User: The target is a bacterial MoaD/ThiS family protein, and the binder is an antibody Fv. Where do they meet?

Target sequence: MHDGSKTIRVTVRLFTGLDKDVGEVGQNPRDGITLNLPKGTRLRKLTKMLDLPDRYSLAYFVNGKQVGLLRKLRDGDEVACLRPSAGG

Starting design: VH: QVQLVQSGAEVKKPGASVKVSCKASGYNFGDSWAHWVRQAPGQGLEWMGYIFPELNIIEYNQKFKDRVTMTRDTSTSTVYMELSSLRSEDTAVYYCAREYYEGGSIAYWGQGTLVTVSS VL: DVVMTQSPLSLPVTLGQPASISCRSSQSLLTSDGYNLLHWFQQRPGQSPRRLIYKVSNRDSGVPDRFSGSGSGTDFTLKISRVEAEDVGVYYCSQTLQNTQTFGGGTKVEIK

The predicted pose of the binder on its target:
Amino acid sequence: MHDGSKTIRVTVRLFTGLDKDVGEVGQNPRDGITLNLPKGTRLRKLTKMLDLPDRYSLAYFVNGKQVGLLRKLRDGDEVACLRPSAGG
Amino acid sequence: QVQLVQSGAEVKKPGASVKVSCKASGYNFGDSWAHWVRQAPGQGLEWMGYIFPELNIIEYNQKFKDRVTMTRDTSTSTVYMELSSLRSEDTAVYYCAREYYEGGSIAYWGQGTLVTVSS
Amino acid sequence: DVVMTQSPLSLPVTLGQPASISCRSSQSLLTSDGYNLLHWFQQRPGQSPRRLIYKVSNRDSGVPDRFSGSGSGTDFTLKISRVEAEDVGVYYCSQTLQNTQTFGGGTKVEIK
């Protein structure tokens, strides 16, 4: 049973080759990795848990909007991670 | 094998619009940045913008922002660029191109589409 | 926008001799990660552009090793150690440091 008062559930989709960089997972990273996280978890923690390469240089979107690493995740969030087109 | 096949040449009058298509194959279409770049006769390359098809993330060169629209159809692996309010100086070869995850560097180019704007 | 300035605009060369093309940017292309986001393209007569070199010095697959790139910050060079007939065309540098990508004006390489 999912306990929404203490945990949140998020879906993470990885693009631009990131789906292959996180190693072997039991789920398809392109279609979505489901993660159960403590309530209050920020995006930065999620990126560390997945061991994403160059995580400070990636582009992150939550529910279709670009966000920074300090974004607080919410139950049902869909997170997309990709390599941006521009440097900087 | 990556291929980017563009629609054929077009002749337009000033004030009209043109929509150029670019069909991709050989790669995961939705998972690559697609770019549009144009080249006026005898001139250099001019970047117009990019799109990430899976997420529909789009940025335009500010020069074209009010006249360009980029779209895609993921079911046919096709990106489109529409340029409106055409002028004679819009006469150019229009290229679609794909980025290969190397700092924005464009790696693959379509064959180009000549758009001629003449009165 | 980052302005990219190439020289020379026209470069007549003798077959088998070296050629050198300069590209200068209006601001540094060096990222905090230590990479310079400067790239080189070749456009043969009547063809689409082709990437030669990315991030200053990395040759693309199938690019002959007579092509090399160097430089850092604002000053970059493309060299062809021994020009061949197939090297005729226009060469462009580009930067991808900013969202709006910009290209140099081109250098036309011709056999004299």

Model: The site spans target strand residues including R13, F61 and L82, loops around F15 and S57, and the tail from R83 to G88. Numbering runs sequentially along each chain. All structures and binding outcomes here are predicted, not measured.

User: Is the binder worse after heavy-chain N28T+W33F than the starting design?

Model: Yes, it is predicted to bind worse. Heavy-chain W33 rests against target L82, P84 and S85 and hydrogen-bonds to the R83 backbone, while heavy-chain N28 only grazes target R30. Phenylalanine lacks tryptophan's ring NH donor, a plausible cost, but the variant has no reliable pose and neither swap is isolated.

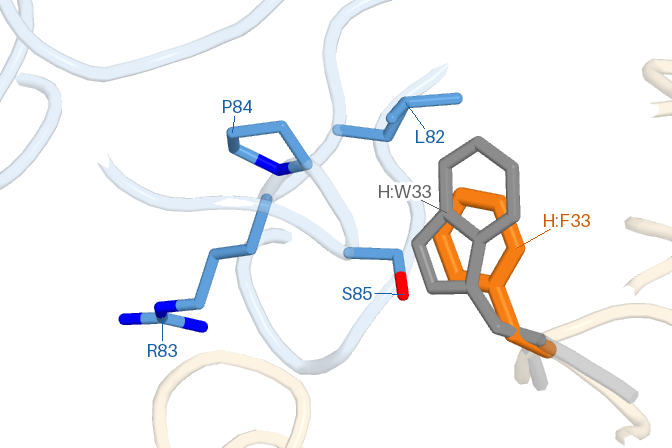
Heavy-chain W33F beside target L82, R83, P84 and S85, with the old side chain gray, the new one orange and target residues blue. The close-ups each come from a single predicted structure, whose polar contacts are dashed; the discussion ignores those that don't recur across predictions.

User: How does light-chain D33F bind compared with the running best?

Model: It is modelled to bind more weakly. This CDR-L1 aspartate hydrogen-bonds to target S57, which a phenylalanine side chain cannot do. That may explain the loss, although the new contacts are uncertain.

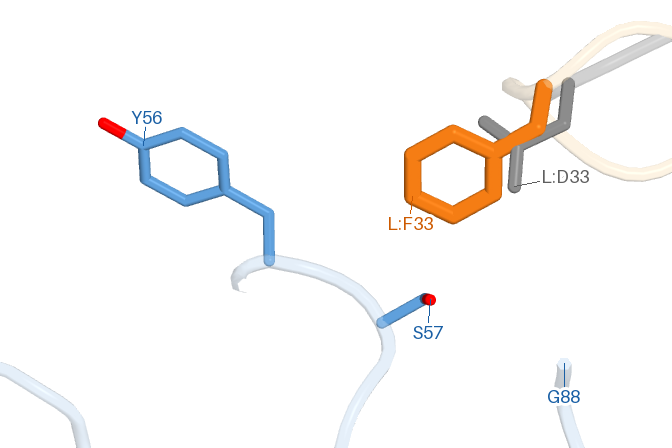
Light-chain D33F near target Y56, S57 and G88.

User: Is heavy-chain L55F+Y101A a stronger binder?

Model: No, it is predicted to be far weaker. Heavy-chain L55 lies against target F15, and heavy-chain Y101 against target T16. Phenylalanine could crowd the first contact and alanine could lose the second, but no dependable structure emerges to show either.

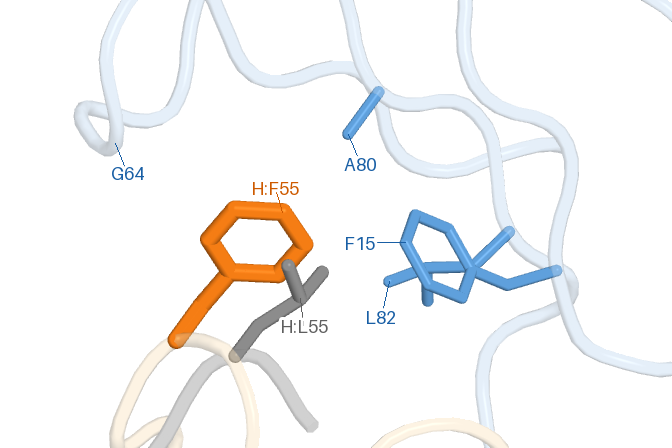
Heavy-chain L55F with target F15, G64, A80 and L82.

User: Does light-chain T96S sacrifice binding strength?

Model: No, computed strength is about the same. Both residues hydrogen-bond to target G87, backbone to backbone. Elsewhere, light-chain Q101 gains a bond to the target S85 backbone as heavy-chain G104 loses one, perhaps an even trade. The starting design remains the running best.

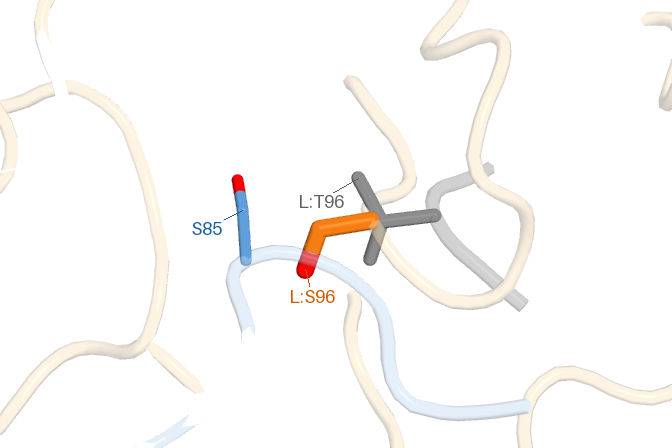
Light-chain T96S beside target S85.

User: If heavy-chain A107S + light-chain S32G were the only difference, would binding remain the same?

Model: No, it is expected to increase, and this design becomes the running best. Neither position, in CDR-H3 and CDR-L1 respectively, touches the target consistently before or after, so contacts do not explain the gain.

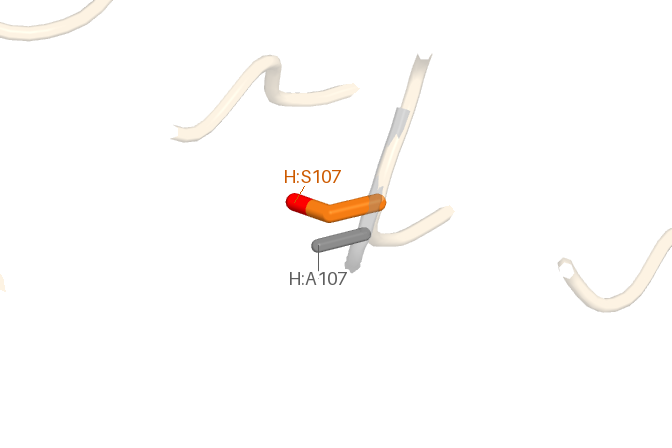
Heavy-chain A107S, with no target residue near enough to draw.

User: On this background, is the binder worse after light-chain T96S?

Model: Yes, it is predicted to bind worse, so threonine stays. The backbone bond to target G87 persists, leaving the loss unexplained. A swap that is neutral in one design need not be neutral in another.

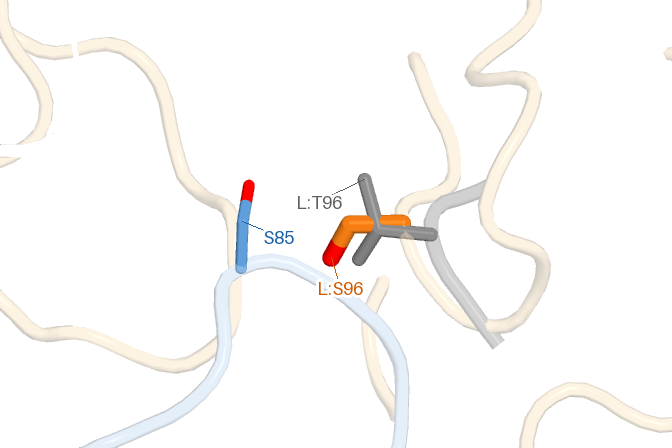
Light-chain T96S next to target S85.

User: How does heavy-chain L55W compare with the running best?

Model: Its modelled binding is far weaker, and it cannot be placed with confidence. Leucine at this CDR-H2 position sits against target F15. Both designs with an aromatic ring here fare badly, suggesting room for only a modest hydrophobic side chain.

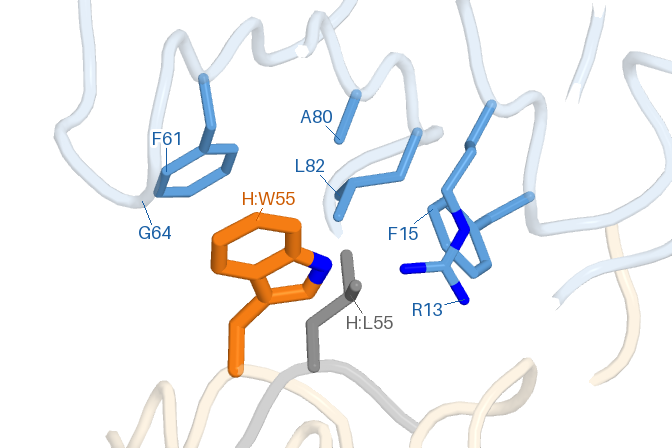
Heavy-chain L55W among target R13, F15, F61 and L82.

User: Is heavy-chain W33E+E54A a stronger binder?

Model: No, the prediction is far weaker, with no trustworthy pose. Glutamate replaces the ring covering target L82, P84 and S85 with a charge. Alanine cannot keep heavy-chain E54's salt bridge to target R13 and offers less surface to target F15. Either swap could be responsible.

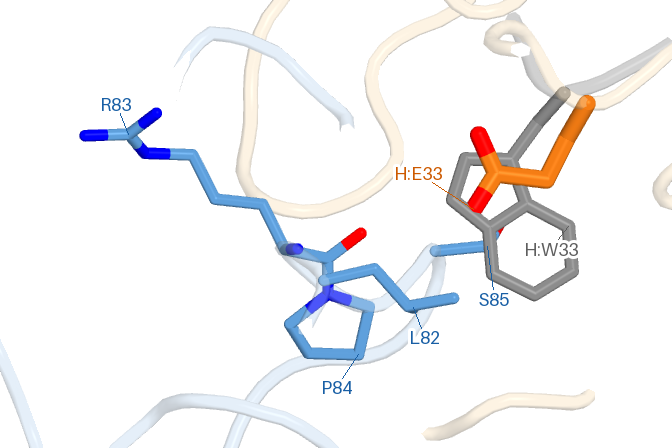
Heavy-chain W33E laid onto the earlier design's pose, beside target L82, R83, P84 and S85.

User: Does heavy-chain Y101N + light-chain L97E sacrifice binding strength?

Model: No, predicted strength is roughly preserved, though the pair is not carried forward. The CDR-H3 tyrosine contacts target T16 and G17, whereas asparagine touches and hydrogen-bonds to target R83. Heavy-chain Y100 takes over at target T16 and G17, which may compensate. Light-chain E97 keeps leucine's backbone bond to target G87.

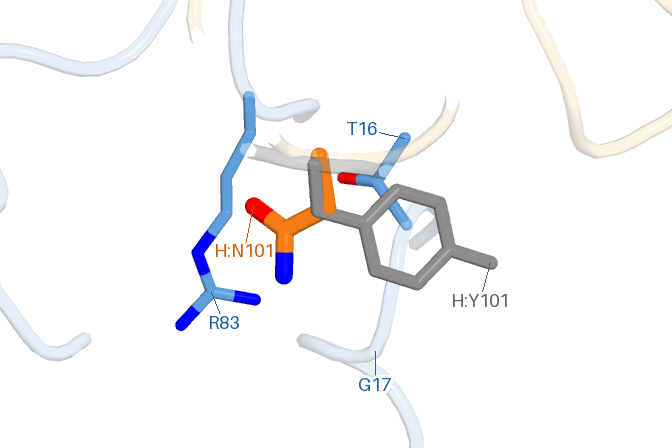
Heavy-chain Y101N with target T16, G17 and R83.

User: With only light-chain D33K+T96I changed, would binding remain the same?

Model: No, it is expected to decrease. Lysine trades the hydrogen bond to target S57 for a salt bridge with target D54. Isoleucine touches target A86 but loses the backbone bond to G87, and heavy-chain G104 loses its bond to target S85. The new charge pair apparently cannot repay these losses.

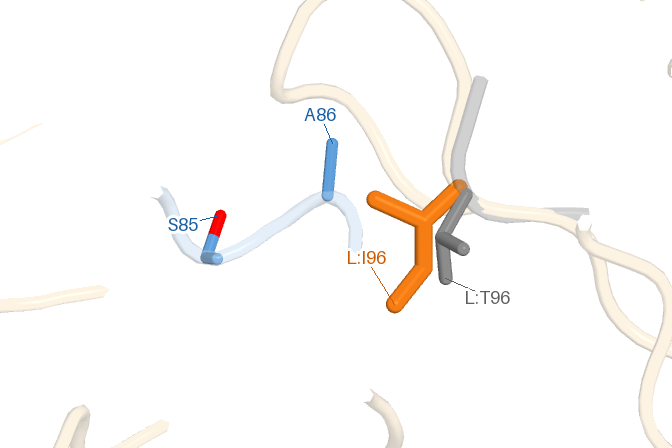
Light-chain T96I beside target S85 and A86.

User: Is the binder worse after light-chain N99L?

Model: No, it is predicted to bind better and becomes the running best. Asparagine and leucine at this CDR-L3 position both merely brush target A86. A nonpolar side chain may suit the surroundings, but the contacts show no clear cause.

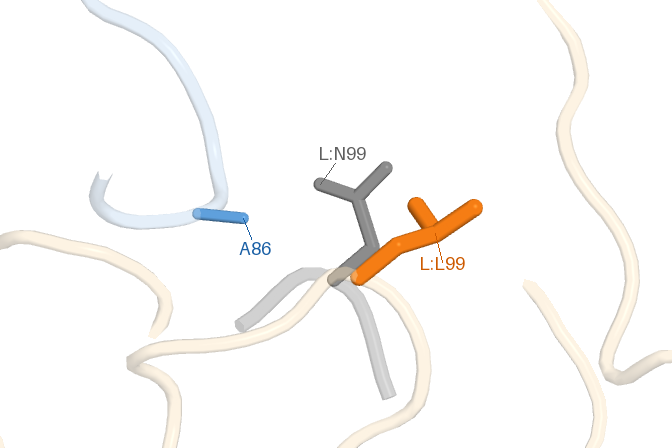
Light-chain N99L near target A86.

User: How does heavy-chain I106S + light-chain L37F compare with that design?

Model: It is modelled to bind far more tightly, and both swaps are kept. Light-chain L37 hardly reaches target G87, whereas phenylalanine lies against target S57 and P84. Heavy-chain position 106 makes no lasting target contact in either form.

The pose also shifts. Heavy-chain H35 and A97 now meet target G88, and heavy-chain E99 bonds to the target A86 backbone. Heavy-chain Y50 leaves target S85, and light-chain T96 and L97 lose their backbone bonds to target G87. An aromatic ring against proline is often favorable and may help reseat the tail, but neither swap can take sole credit.

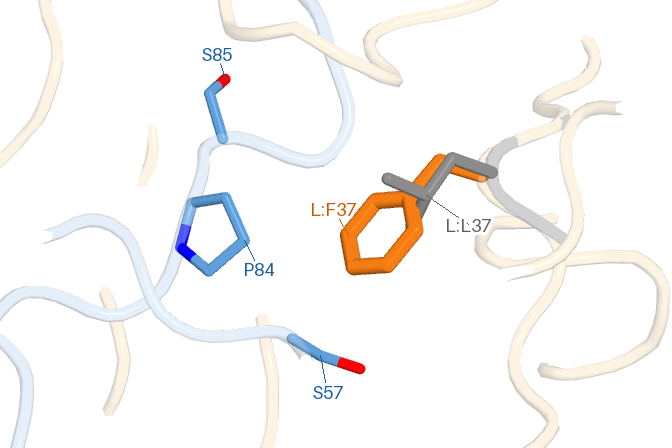
Light-chain L37F with target S57, P84 and S85, the old binder laid onto the new pose.

User: Is heavy-chain F52L + light-chain Q101E a stronger binder?

Model: No, computed binding is far weaker. Leucine keeps phenylalanine's contacts with target F15 and L82 but loses T16, and heavy-chain W33 loses target P84. Glutamate, like glutamine, touches target G87 and bonds to the G88 backbone, but it brings negative charge near the end of the target chain. Thinner packing, that charge or both may be at fault.

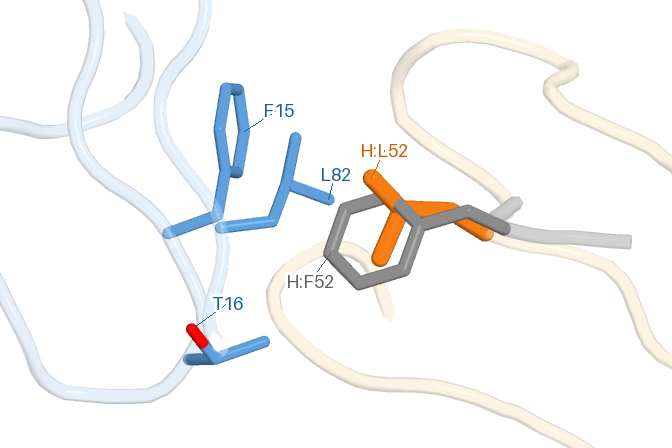
Heavy-chain F52L with target F15, T16 and L82.

User: Does heavy-chain E99F+Y101R sacrifice binding strength?

Model: Yes, predicted strength falls sharply, and no reliable pose remains. Heavy-chain E99 hydrogen-bonds to target S85 and the A86 backbone, which a phenyl ring cannot reproduce. Heavy-chain Y101 now rests on target T16 and R83, so arginine might also face a repelling charge.

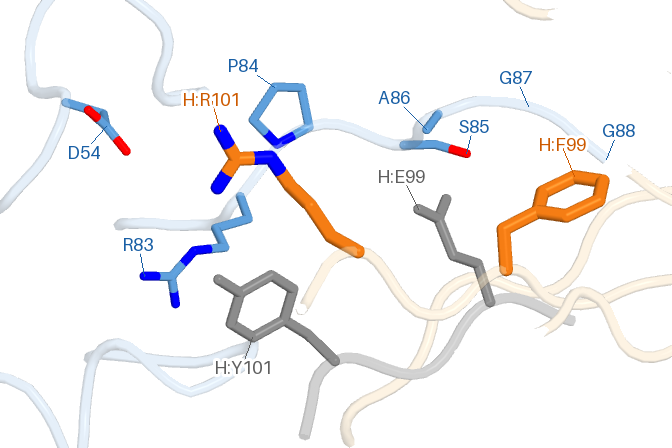
Heavy-chain E99F+Y101R laid onto the earlier design's pose, with target D54 and R83 through G88.

User: If light-chain T96H+Q98I were the only difference, would binding remain the same?

Model: No, it is expected to drop greatly. Threonine hydrogen-bonds to the target S85 backbone, while histidine only leans on that residue. Isoleucine loses glutamine's faint touch on target Q66. Heavy-chain W33 also loses target P84, and light-chain R51 and Y54 lose target A86, suggesting that the pair unsettles the tail.

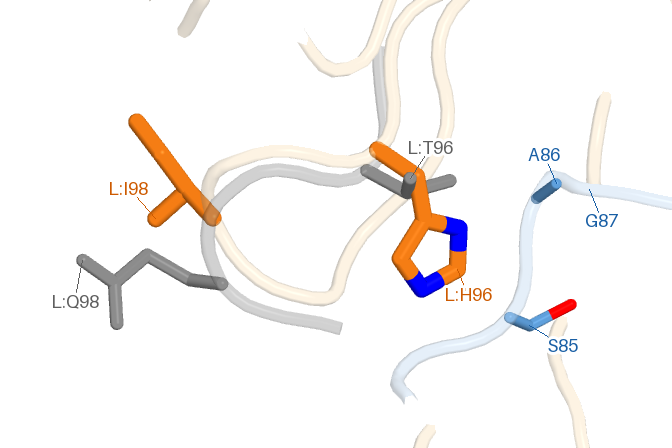
Light-chain T96H+Q98I with target S85, A86 and G87.

User: Which design is best overall?

Model: The one carrying heavy-chain I106S+A107S and light-chain S32G+L37F+N99L. It is predicted to bind far better than the start, with a confidently modelled interface.

Final design: VH: QVQLVQSGAEVKKPGASVKVSCKASGYNFGDSWAHWVRQAPGQGLEWMGYIFPELNIIEYNQKFKDRVTMTRDTSTSTVYMELSSLRSEDTAVYYCAREYYEGGSSSYWGQGTLVTVSS VL: DVVMTQSPLSLPVTLGQPASISCRSSQSLLTGDGYNFLHWFQQRPGQSPRRLIYKVSNRDSGVPDRFSGSGSGTDFTLKISRVEAEDVGVYYCSQTLQLTQTFGGGTKVEIK

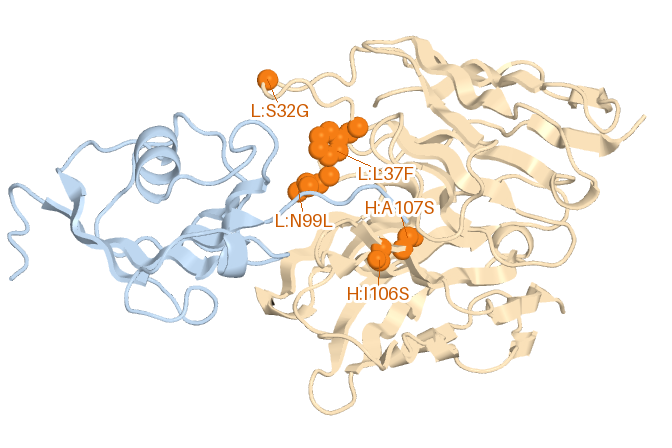
The whole final complex, target pale blue and binder pale orange, with side chains that differ from the start as orange spheres.

User: What does this target want from a binder?

Model: The predictions favor hydrophobic cover over target F15, L82 and P84, from aromatic heavy-chain W33 and F52, the smaller heavy-chain L55, and light-chain F37. Light-chain L99 adds to it, reaching target A59, F61 and P84 in the final pose. Alongside, acidic heavy-chain D31 and E54 pair with target R30 and R13 respectively.

They also favor hydrogen-bonding partners for the target's tail, namely heavy-chain H35 and E99 and light-chain R51, T96 and Q101, with light-chain D33 holding target S57.

Single swaps argue against tryptophan at heavy-chain 55, phenylalanine at light-chain 33 and, depending on background, serine at light-chain 96. Paired swaps argue less directly against shrinking heavy-chain W33 or F52, making heavy-chain E99 nonpolar, enlarging light-chain T96 or making light-chain Q101 acidic.